Editing a minibinder against a nucleoside 2-deoxyribosyltransferase

The target, a bacterial nucleoside 2-deoxyribosyltransferase: MKIFLICPVRNIDVHWKEILEEYVKSLEATGNRVYWPSRDTDQNDSVGFRICTDNKKGILWADEIHIAWDGKSEGCLFDIGMAFMAGKKVKIIERLFPMATPHKSFPTMIRYWAEGNGGKDVYN

The starting binder, a helical protein of 94 residues: SELEEEREEFFEFVDELIKQMKKKAKTPKMKKAIKALLTLYLGLDKEEIKKLKKKFKKERKKKGKGKKAIKKIAEELADEYYDAYEEEAKKLLQ

Here is the predicted structure of the unmutated complex.
Amino acid sequence: MKIFLICPVRNIDVHWKEILEEYVKSLEATGNRVYWPSRDTDQNDSVGFRICTDNKKGILWADEIHIAWDGKSEGCLFDIGMAFMAGKKVKIIERLFPMATPHKSFPTMIRYWAEGNGGKDVYN
Amino acid sequence: SELEEEREEFFEFVDELIKQMKKKAKTPKMKKAIKALLTLYLGLDKEEIKKLKKKFKKERKKKGKGKKAIKKIAEELADEYYDAYEEEAKKLLQ
């Protein structure tokens, strides 16, 4: 399966990063192709337009999107929006994703979307 | 918050469970396969996480809180989880 990993690149604590690295290693060990922007995207871009363009292409290439988000990274949210627009099947990485909130929030919306697997209504 | 603390405690338990399961593996390759497989199931499979949370909460009521209790609960569940995942872990070995 082709998997694009949405993940933060900057300001990641070491333990969080170690969990993500093990997750990617595990995906590849089970026969998946993983696009991991931290590893696979050329970081030499002073503006960021090409980085965003490469991420868009990776999202379109993927069979599934896996999401690791600290709840803060704007780059993750931008990529999540592209995956949403493209109608991609998404999965959150439970350990690396914010808890749902009692009021509307992006963590709650994205969790709902992931449970619906591309548009199924799971509120009922 | 209390919910955040429960979440952190649960994942501390998960780390210990994987550690105890790795001790049951006979080879370094099998230890790696067990870690990889459980990382995926506990990262992706919401139903497996939910089942494990229920078991953990049940044992926690019996054994209490803290690192000692987490280790005891992990030791008690390690055989069951090793037996459940051993065949799939072997498939990861080429």

The site took in a target helix from Glu22 to Thr30, strand residues His66 and Lys91 to Ile93, a loop from Glu94 to Met99, and the stretch from Glu115 to the C-terminus. The binder's first helix faced the loop, its second lay along the target helix, and its third reached Glu94 and Glu115. All structures and changes in binding described here were computed, and none was confirmed by measurement. Each step made one edit to the template, meaning the best binder so far.

The first step was Asp15Phe, in the binder's first helix, where the aspartate formed a salt bridge with the target's Arg95. By the model, the variant was much less likely to bind. It could not be placed on the target with confidence. A bulky, uncharged ring probably suited this polar spot poorly.

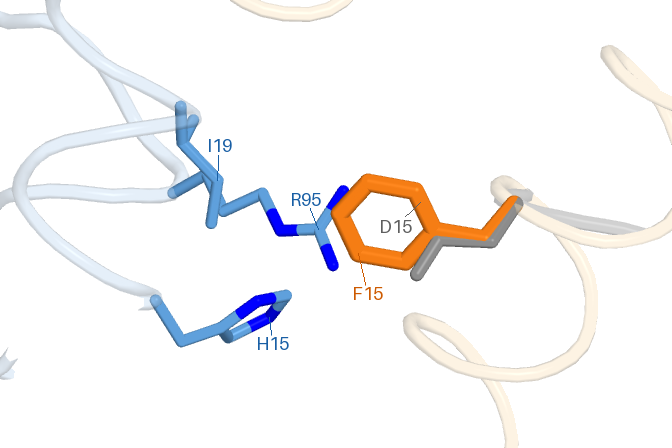
Asp15Phe laid onto the earlier design's pose near target His15, Ile19 and Arg95, with the old side chain gray, the new one orange and target residues blue. Dashes in these pictures mark polar contacts in a single prediction; the discussion ignores those that don't recur across predictions.

Lys53Met changed a third-helix residue that had no consistent contact with the target. The model rated this design more likely to bind, and it became the template. Methionine made no consistent contact either, although the binder's Leu44 shifted from target Lys91 to Ile93. The contacts did not readily explain the gain.

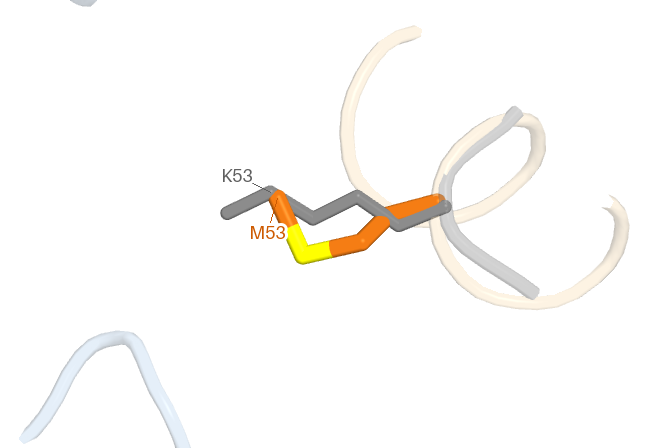
Lys53Met, with no target residue close enough to be drawn.

Lys46Arg, also in the third helix, replaced a lysine that formed a salt bridge with target Glu115 and sat near the like-charged Arg111. Binding became more likely in the model, and the edit was carried forward. Arginine kept the bridge, touched Asn117 and Val122, and hydrogen-bonded to the Lys120 backbone. The binder's Arg7 and Phe11 also reached target Tyr123. Neither Arg46 nor Arg7 was now close to Arg111, so reduced repulsion may have contributed.

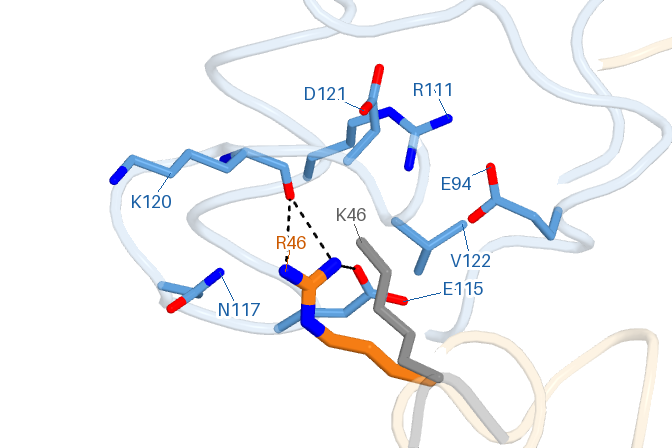
Lys46Arg among target Arg111, Glu115, Asn117, Lys120 and Val122.

Asp15Glu lengthened the binder's acidic partner for target Arg95 by one carbon. This design was predicted to be less likely to bind and was set aside. The salt bridge survived, so charge alone did not account for the result. The shorter, less flexible aspartate may have held its carboxylate in a better position.

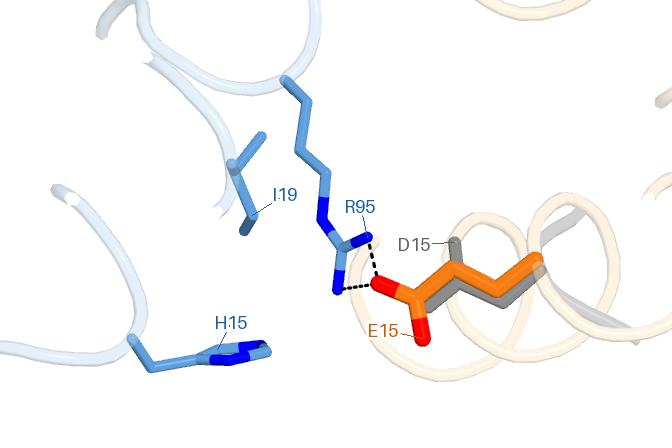
Asp15Glu beside target His15, Ile19 and Arg95.

Arg46Tyr removed the arginine that paired with target Glu115 and bonded to the Lys120 backbone. The modelled likelihood of binding was about the same, and the template stood. Tyrosine lost both polar interactions but lay against Glu115, Asn117, Asp121 and Val122. Its broad ring may have compensated, or the salt bridge may have been worth little.

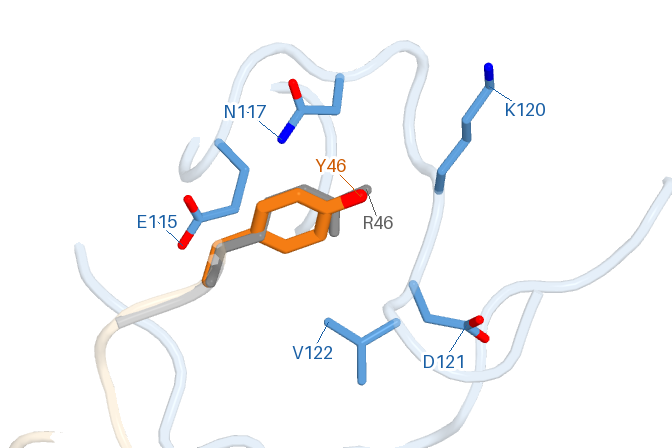
Arg46Tyr with target Glu115, Asn117, Lys120, Asp121 and Val122.

In the binder's second helix, Ala36Gln enlarged a small residue resting against target Ser26. The model judged the variant less likely to bind, so alanine stayed. Glutamine still touched Ser26 and found no new partner. Where two helices approach closely, a long polar side chain may be hard to accommodate.

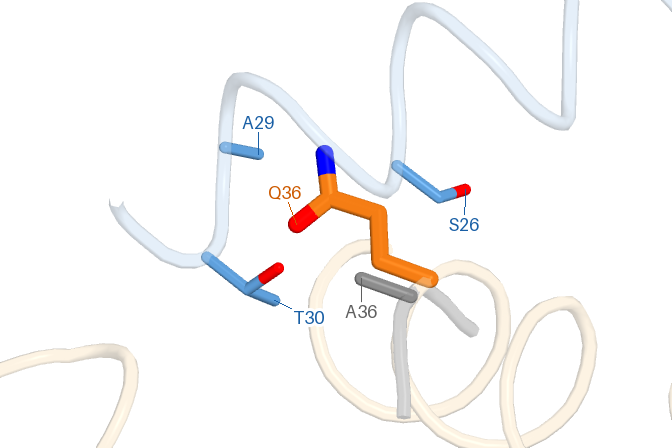
Ala36Gln facing target Ser26, Ala29 and Thr30.

Arg7Gln altered a first-helix residue that hydrogen-bonded to the target backbone at Glu94, Arg95 and Phe97, lay against Met99, and both touched and bonded to Tyr123. Predicted binding became much less likely, and the edit was dropped. Glutamine only grazed Glu94 and Met99, and the binder's Phe11, Leu44 and Arg46 also lost contacts. Arginine can donate hydrogen bonds to several backbone carbonyls at once, and glutamine probably lacked the reach and the donors to do so.

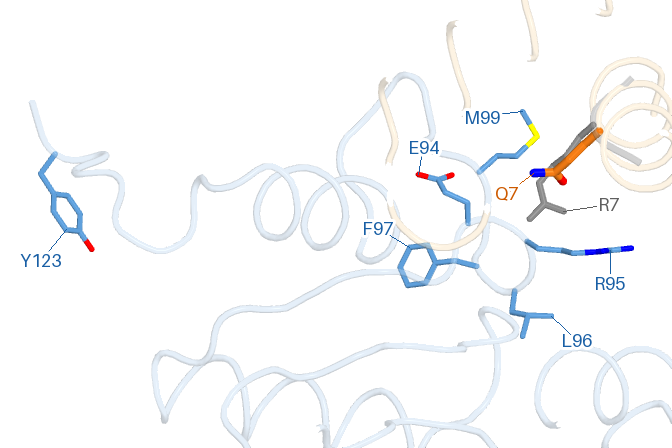
Arg7Gln at the target loop from Glu94 to Met99, with Tyr123.

Leu40Trp replaced a second-helix leucine nestled among target Tyr23, Ser26, Leu27 and Thr30. The resulting design was much less likely to bind, by the model, and was not kept. Tryptophan touched only Ser26 and Leu27, while the binder's Leu44 lost Ile93 and its Arg7 lost the hydrogen bond to Tyr123. The large ring probably did not fit and shifted the binder.

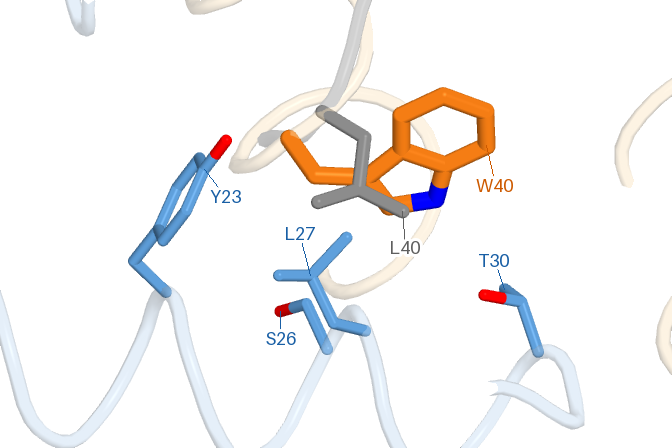
Leu40Trp against target Tyr23, Ser26, Leu27 and Thr30.

One turn along that helix, Leu44Gln exchanged a leucine that contacted target Tyr23, His66 and Ile93. The model made this variant less likely to bind, leaving the template as it was. Glutamine merely brushed Tyr23, His66, Lys91 and Ile92. A polar amide presumably gained less than leucine from lying on this largely hydrophobic patch.

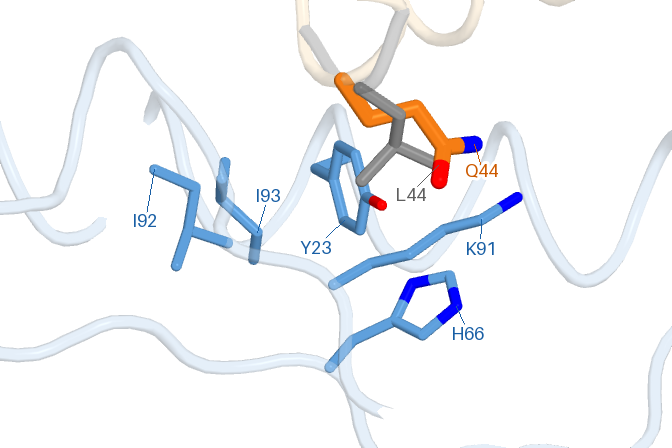
Leu44Gln near target Tyr23, His66, Lys91, Ile92 and Ile93.

Glu6Leu changed a first-helix glutamate with no lasting contact to the target. The design came out more likely to bind in the model and became the new template. Leu6 settled against target Tyr123, although the binder's Arg46 lost touch with Val122. Covering an aromatic ring with a nonpolar side chain was the likely benefit.

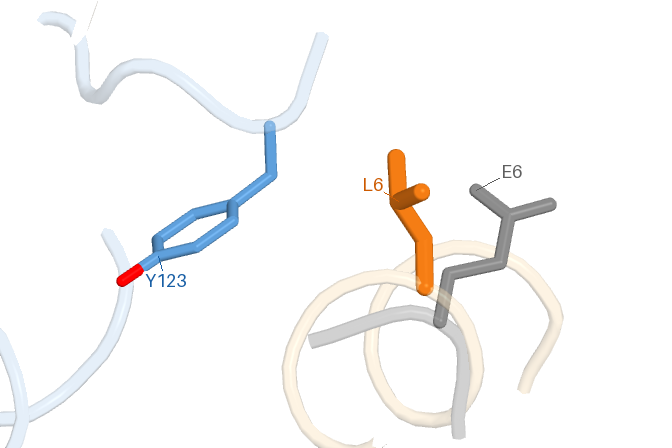
Glu6Leu next to target Tyr123.

Phe11Met replaced the first-helix ring that lay against target Glu94, Arg95 and Tyr123. By the model, binding was much less likely, and phenylalanine was retained. Methionine touched only Arg95, and the binder's Arg7 lost its hydrogen bonds to Tyr123 and the Arg95 backbone. Hydrophobicity alone seemed insufficient, perhaps because the rigid ring both filled the space and supported Arg7.

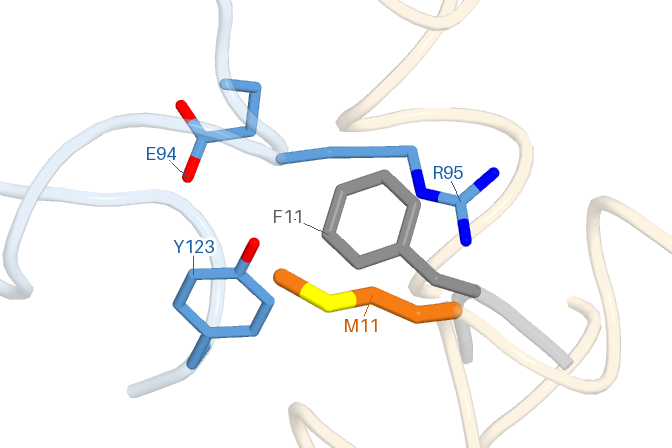
Phe11Met with target Glu94, Arg95 and Tyr123.

Phe11Glu put an acid in place of the same ring between target Glu94, Arg95 and Tyr123. The model found this variant much less likely to bind as well, and it was discarded. Glutamate formed a salt bridge with Arg95, and the binder's Phe10, Val14 and Asp15 picked up contacts, but Arg7 lost the same hydrogen bonds as before. A new charge pair apparently could not replace the ring's shape.

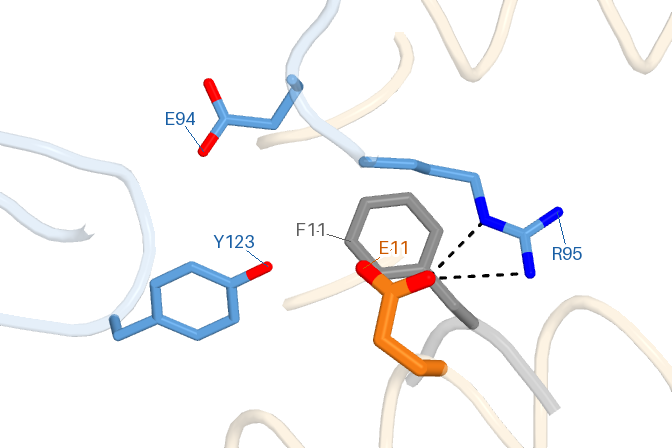
Phe11Glu with target Glu94, Arg95 and Tyr123.

Arg46Tyr was then tried on the template carrying Leu6, where the arginine's only steady partner was target Glu115. Once more the design was about as likely to bind, according to the model, and arginine stayed. Tyrosine touched Glu115, Asn117 and Val122, which again suggested that the salt bridge was replaceable.

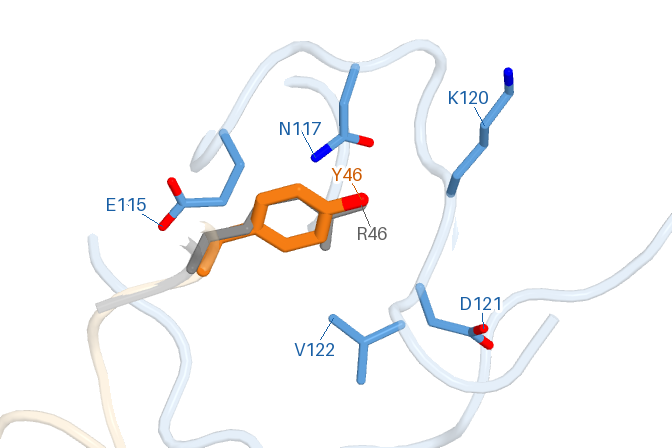
Arg46Tyr in the Leu6 template, near target Glu115, Asn117 and Val122.

Leu40Trp was also repeated on this template, whose leucine still met target Tyr23, Ser26, Leu27 and Thr30. The prediction was for a design much less likely to bind, and it was rejected. Tryptophan kept only Leu27, and the binder's Leu44 slid from Ile93 to Lys91. A salt bridge between binder Lys35 and target Glu22 appeared but evidently did not offset the poor fit.

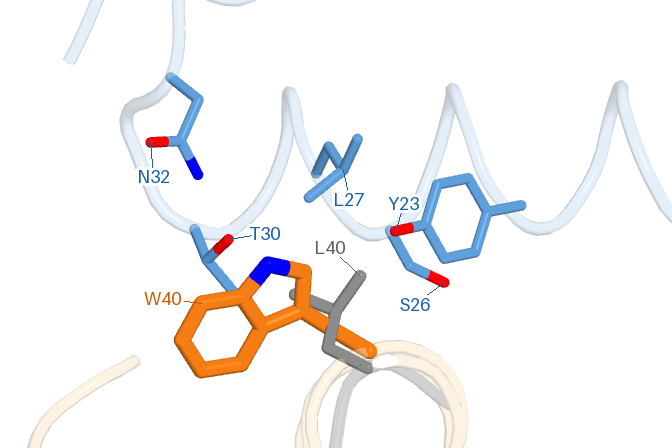
Leu40Trp in the Leu6 template, near target Tyr23, Ser26, Leu27, Thr30 and Asn32.

Arg7Asp reversed the charge of the residue bonded to the target's loop backbone and Tyr123. The model rated the variant much less likely to bind, and the template was unchanged. No reliable bound arrangement emerged. Aspartate is short, cannot ordinarily donate hydrogen bonds from its side chain, and would probably be repelled by the carbonyl oxygens.

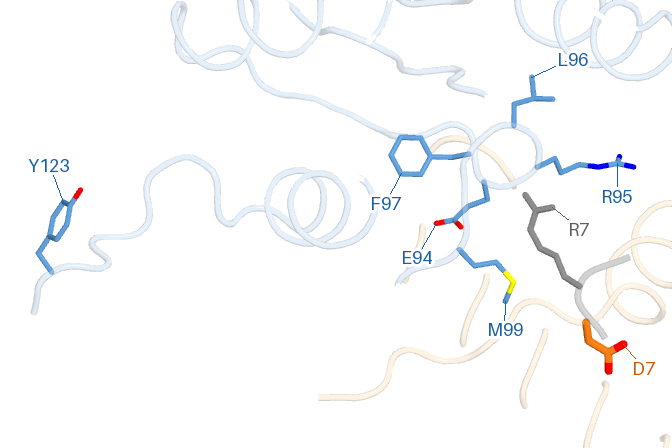
Arg7Asp at the target loop from Glu94 to Met99, with Tyr123.

Arg7Phe put an aromatic ring where arginine bonded to the target loop and lay against Met99 and Tyr123. This design too was much less likely to bind, by the model, and was left behind. Its placement on the target was uncertain. With glutamine and aspartate, it suggested that the position needed arginine's long reach and hydrogen-bond donors together.

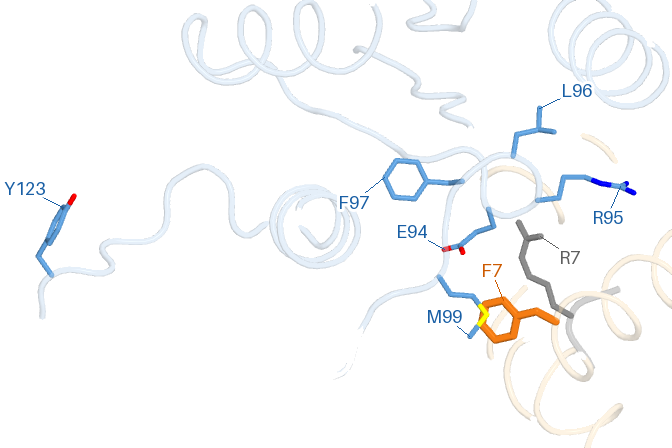
Arg7Phe at the target loop from Glu94 to Met99, with Tyr123.

Arg46Val swapped the binder's partner for target Glu115 for a small branched residue. The model saw little change in the likelihood of binding, so the template held. Valine touched Gly116 and Asn117, the binder's Lys50 hydrogen-bonded to Asn117, and its Met53 lost a contact it had by then acquired with Val122. Since arginine, tyrosine and valine fared alike, the earlier gain may have owed more to removing lysine than to anything unique to arginine.

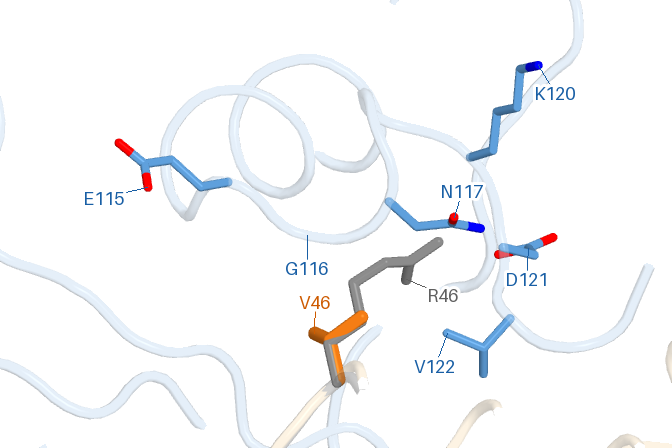
Arg46Val near target Glu115, Gly116, Asn117 and Val122.

Ile49Tyr enlarged a third-helix residue lying against target Glu94 and Val122. In the model, the variant was much less likely to bind, and isoleucine remained. Tyrosine kept only Glu94, and the binder's Leu6 and Arg7 both lost Tyr123. Arg7 gained a salt bridge with Glu94 but came near Arg111. The ring may have crowded the target's C-terminal tail away from the binder.

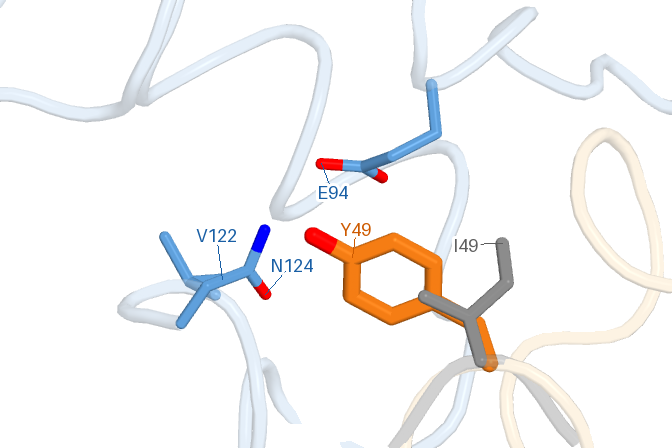
Ile49Tyr with target Glu94, Val122 and Asn124.

Leu40Ser shrank the leucine set among target Tyr23, Ser26, Leu27 and Thr30. Binding was computed to be much less likely, and the edit was not adopted. Serine touched only Ser26 and Leu27. The binder's Gly43 lost its backbone hydrogen bond to Glu94 and Leu44 lost Ile93, though Lys35 paired with Glu22. With both larger and smaller residues disfavored, leucine probably seated the whole helix through a close fit.

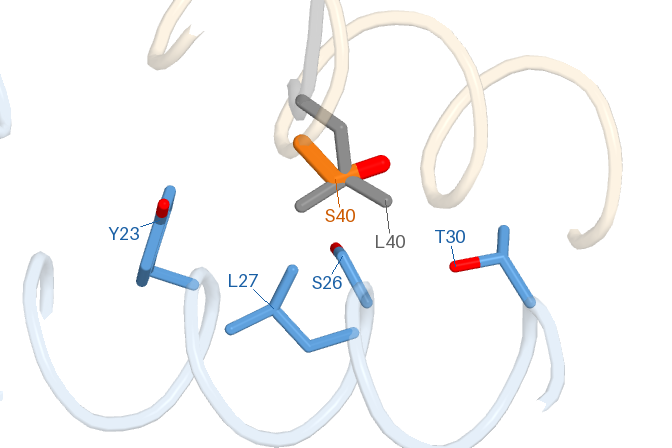
Leu40Ser against target Tyr23, Ser26, Leu27 and Thr30.

The best design overall carried Lys53Met, Lys46Arg and Glu6Leu: SELEELREEFFEFVDELIKQMKKKAKTPKMKKAIKALLTLYLGLDREEIKKLMKKFKKERKKKGKGKKAIKKIAEELADEYYDAYEEEAKKLLQ

By the model, it was much more likely to bind than the starting design, and its interface was predicted with confidence. Its Met53 lay against target Val122 and Tyr123, and its Lys57 hydrogen-bonded to the backbone of Tyr123 and Asn124.

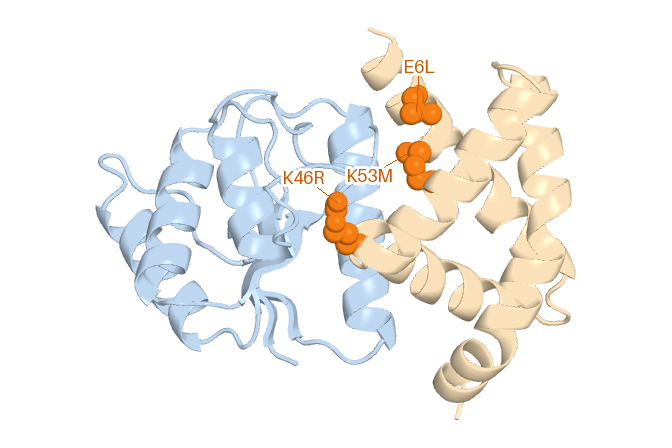
The final complex, with the target pale blue, the binder pale orange and the side chains that differ from the start as orange spheres.

For this target, the predictions favored an arginine at binder position 7 to engage the loop backbone, a phenylalanine at 11 beside it, and a short acid at 15 for Arg95. Along the target helix and neighboring strands, they favored a small residue at 36 and leucines at 40 and 44. The target's tail at Val122 and Tyr123 was best met by medium-sized nonpolar side chains, namely Leu6, Ile49 and Met53. Position 46 was tolerant, with arginine ahead of lysine and about level with tyrosine and valine. The predictions argued against replacing Arg7 or Phe11, placing large rings at 15, 40 or 49, introducing polar residues at 36, 40 or 44, and trading a close fit for an extra salt bridge.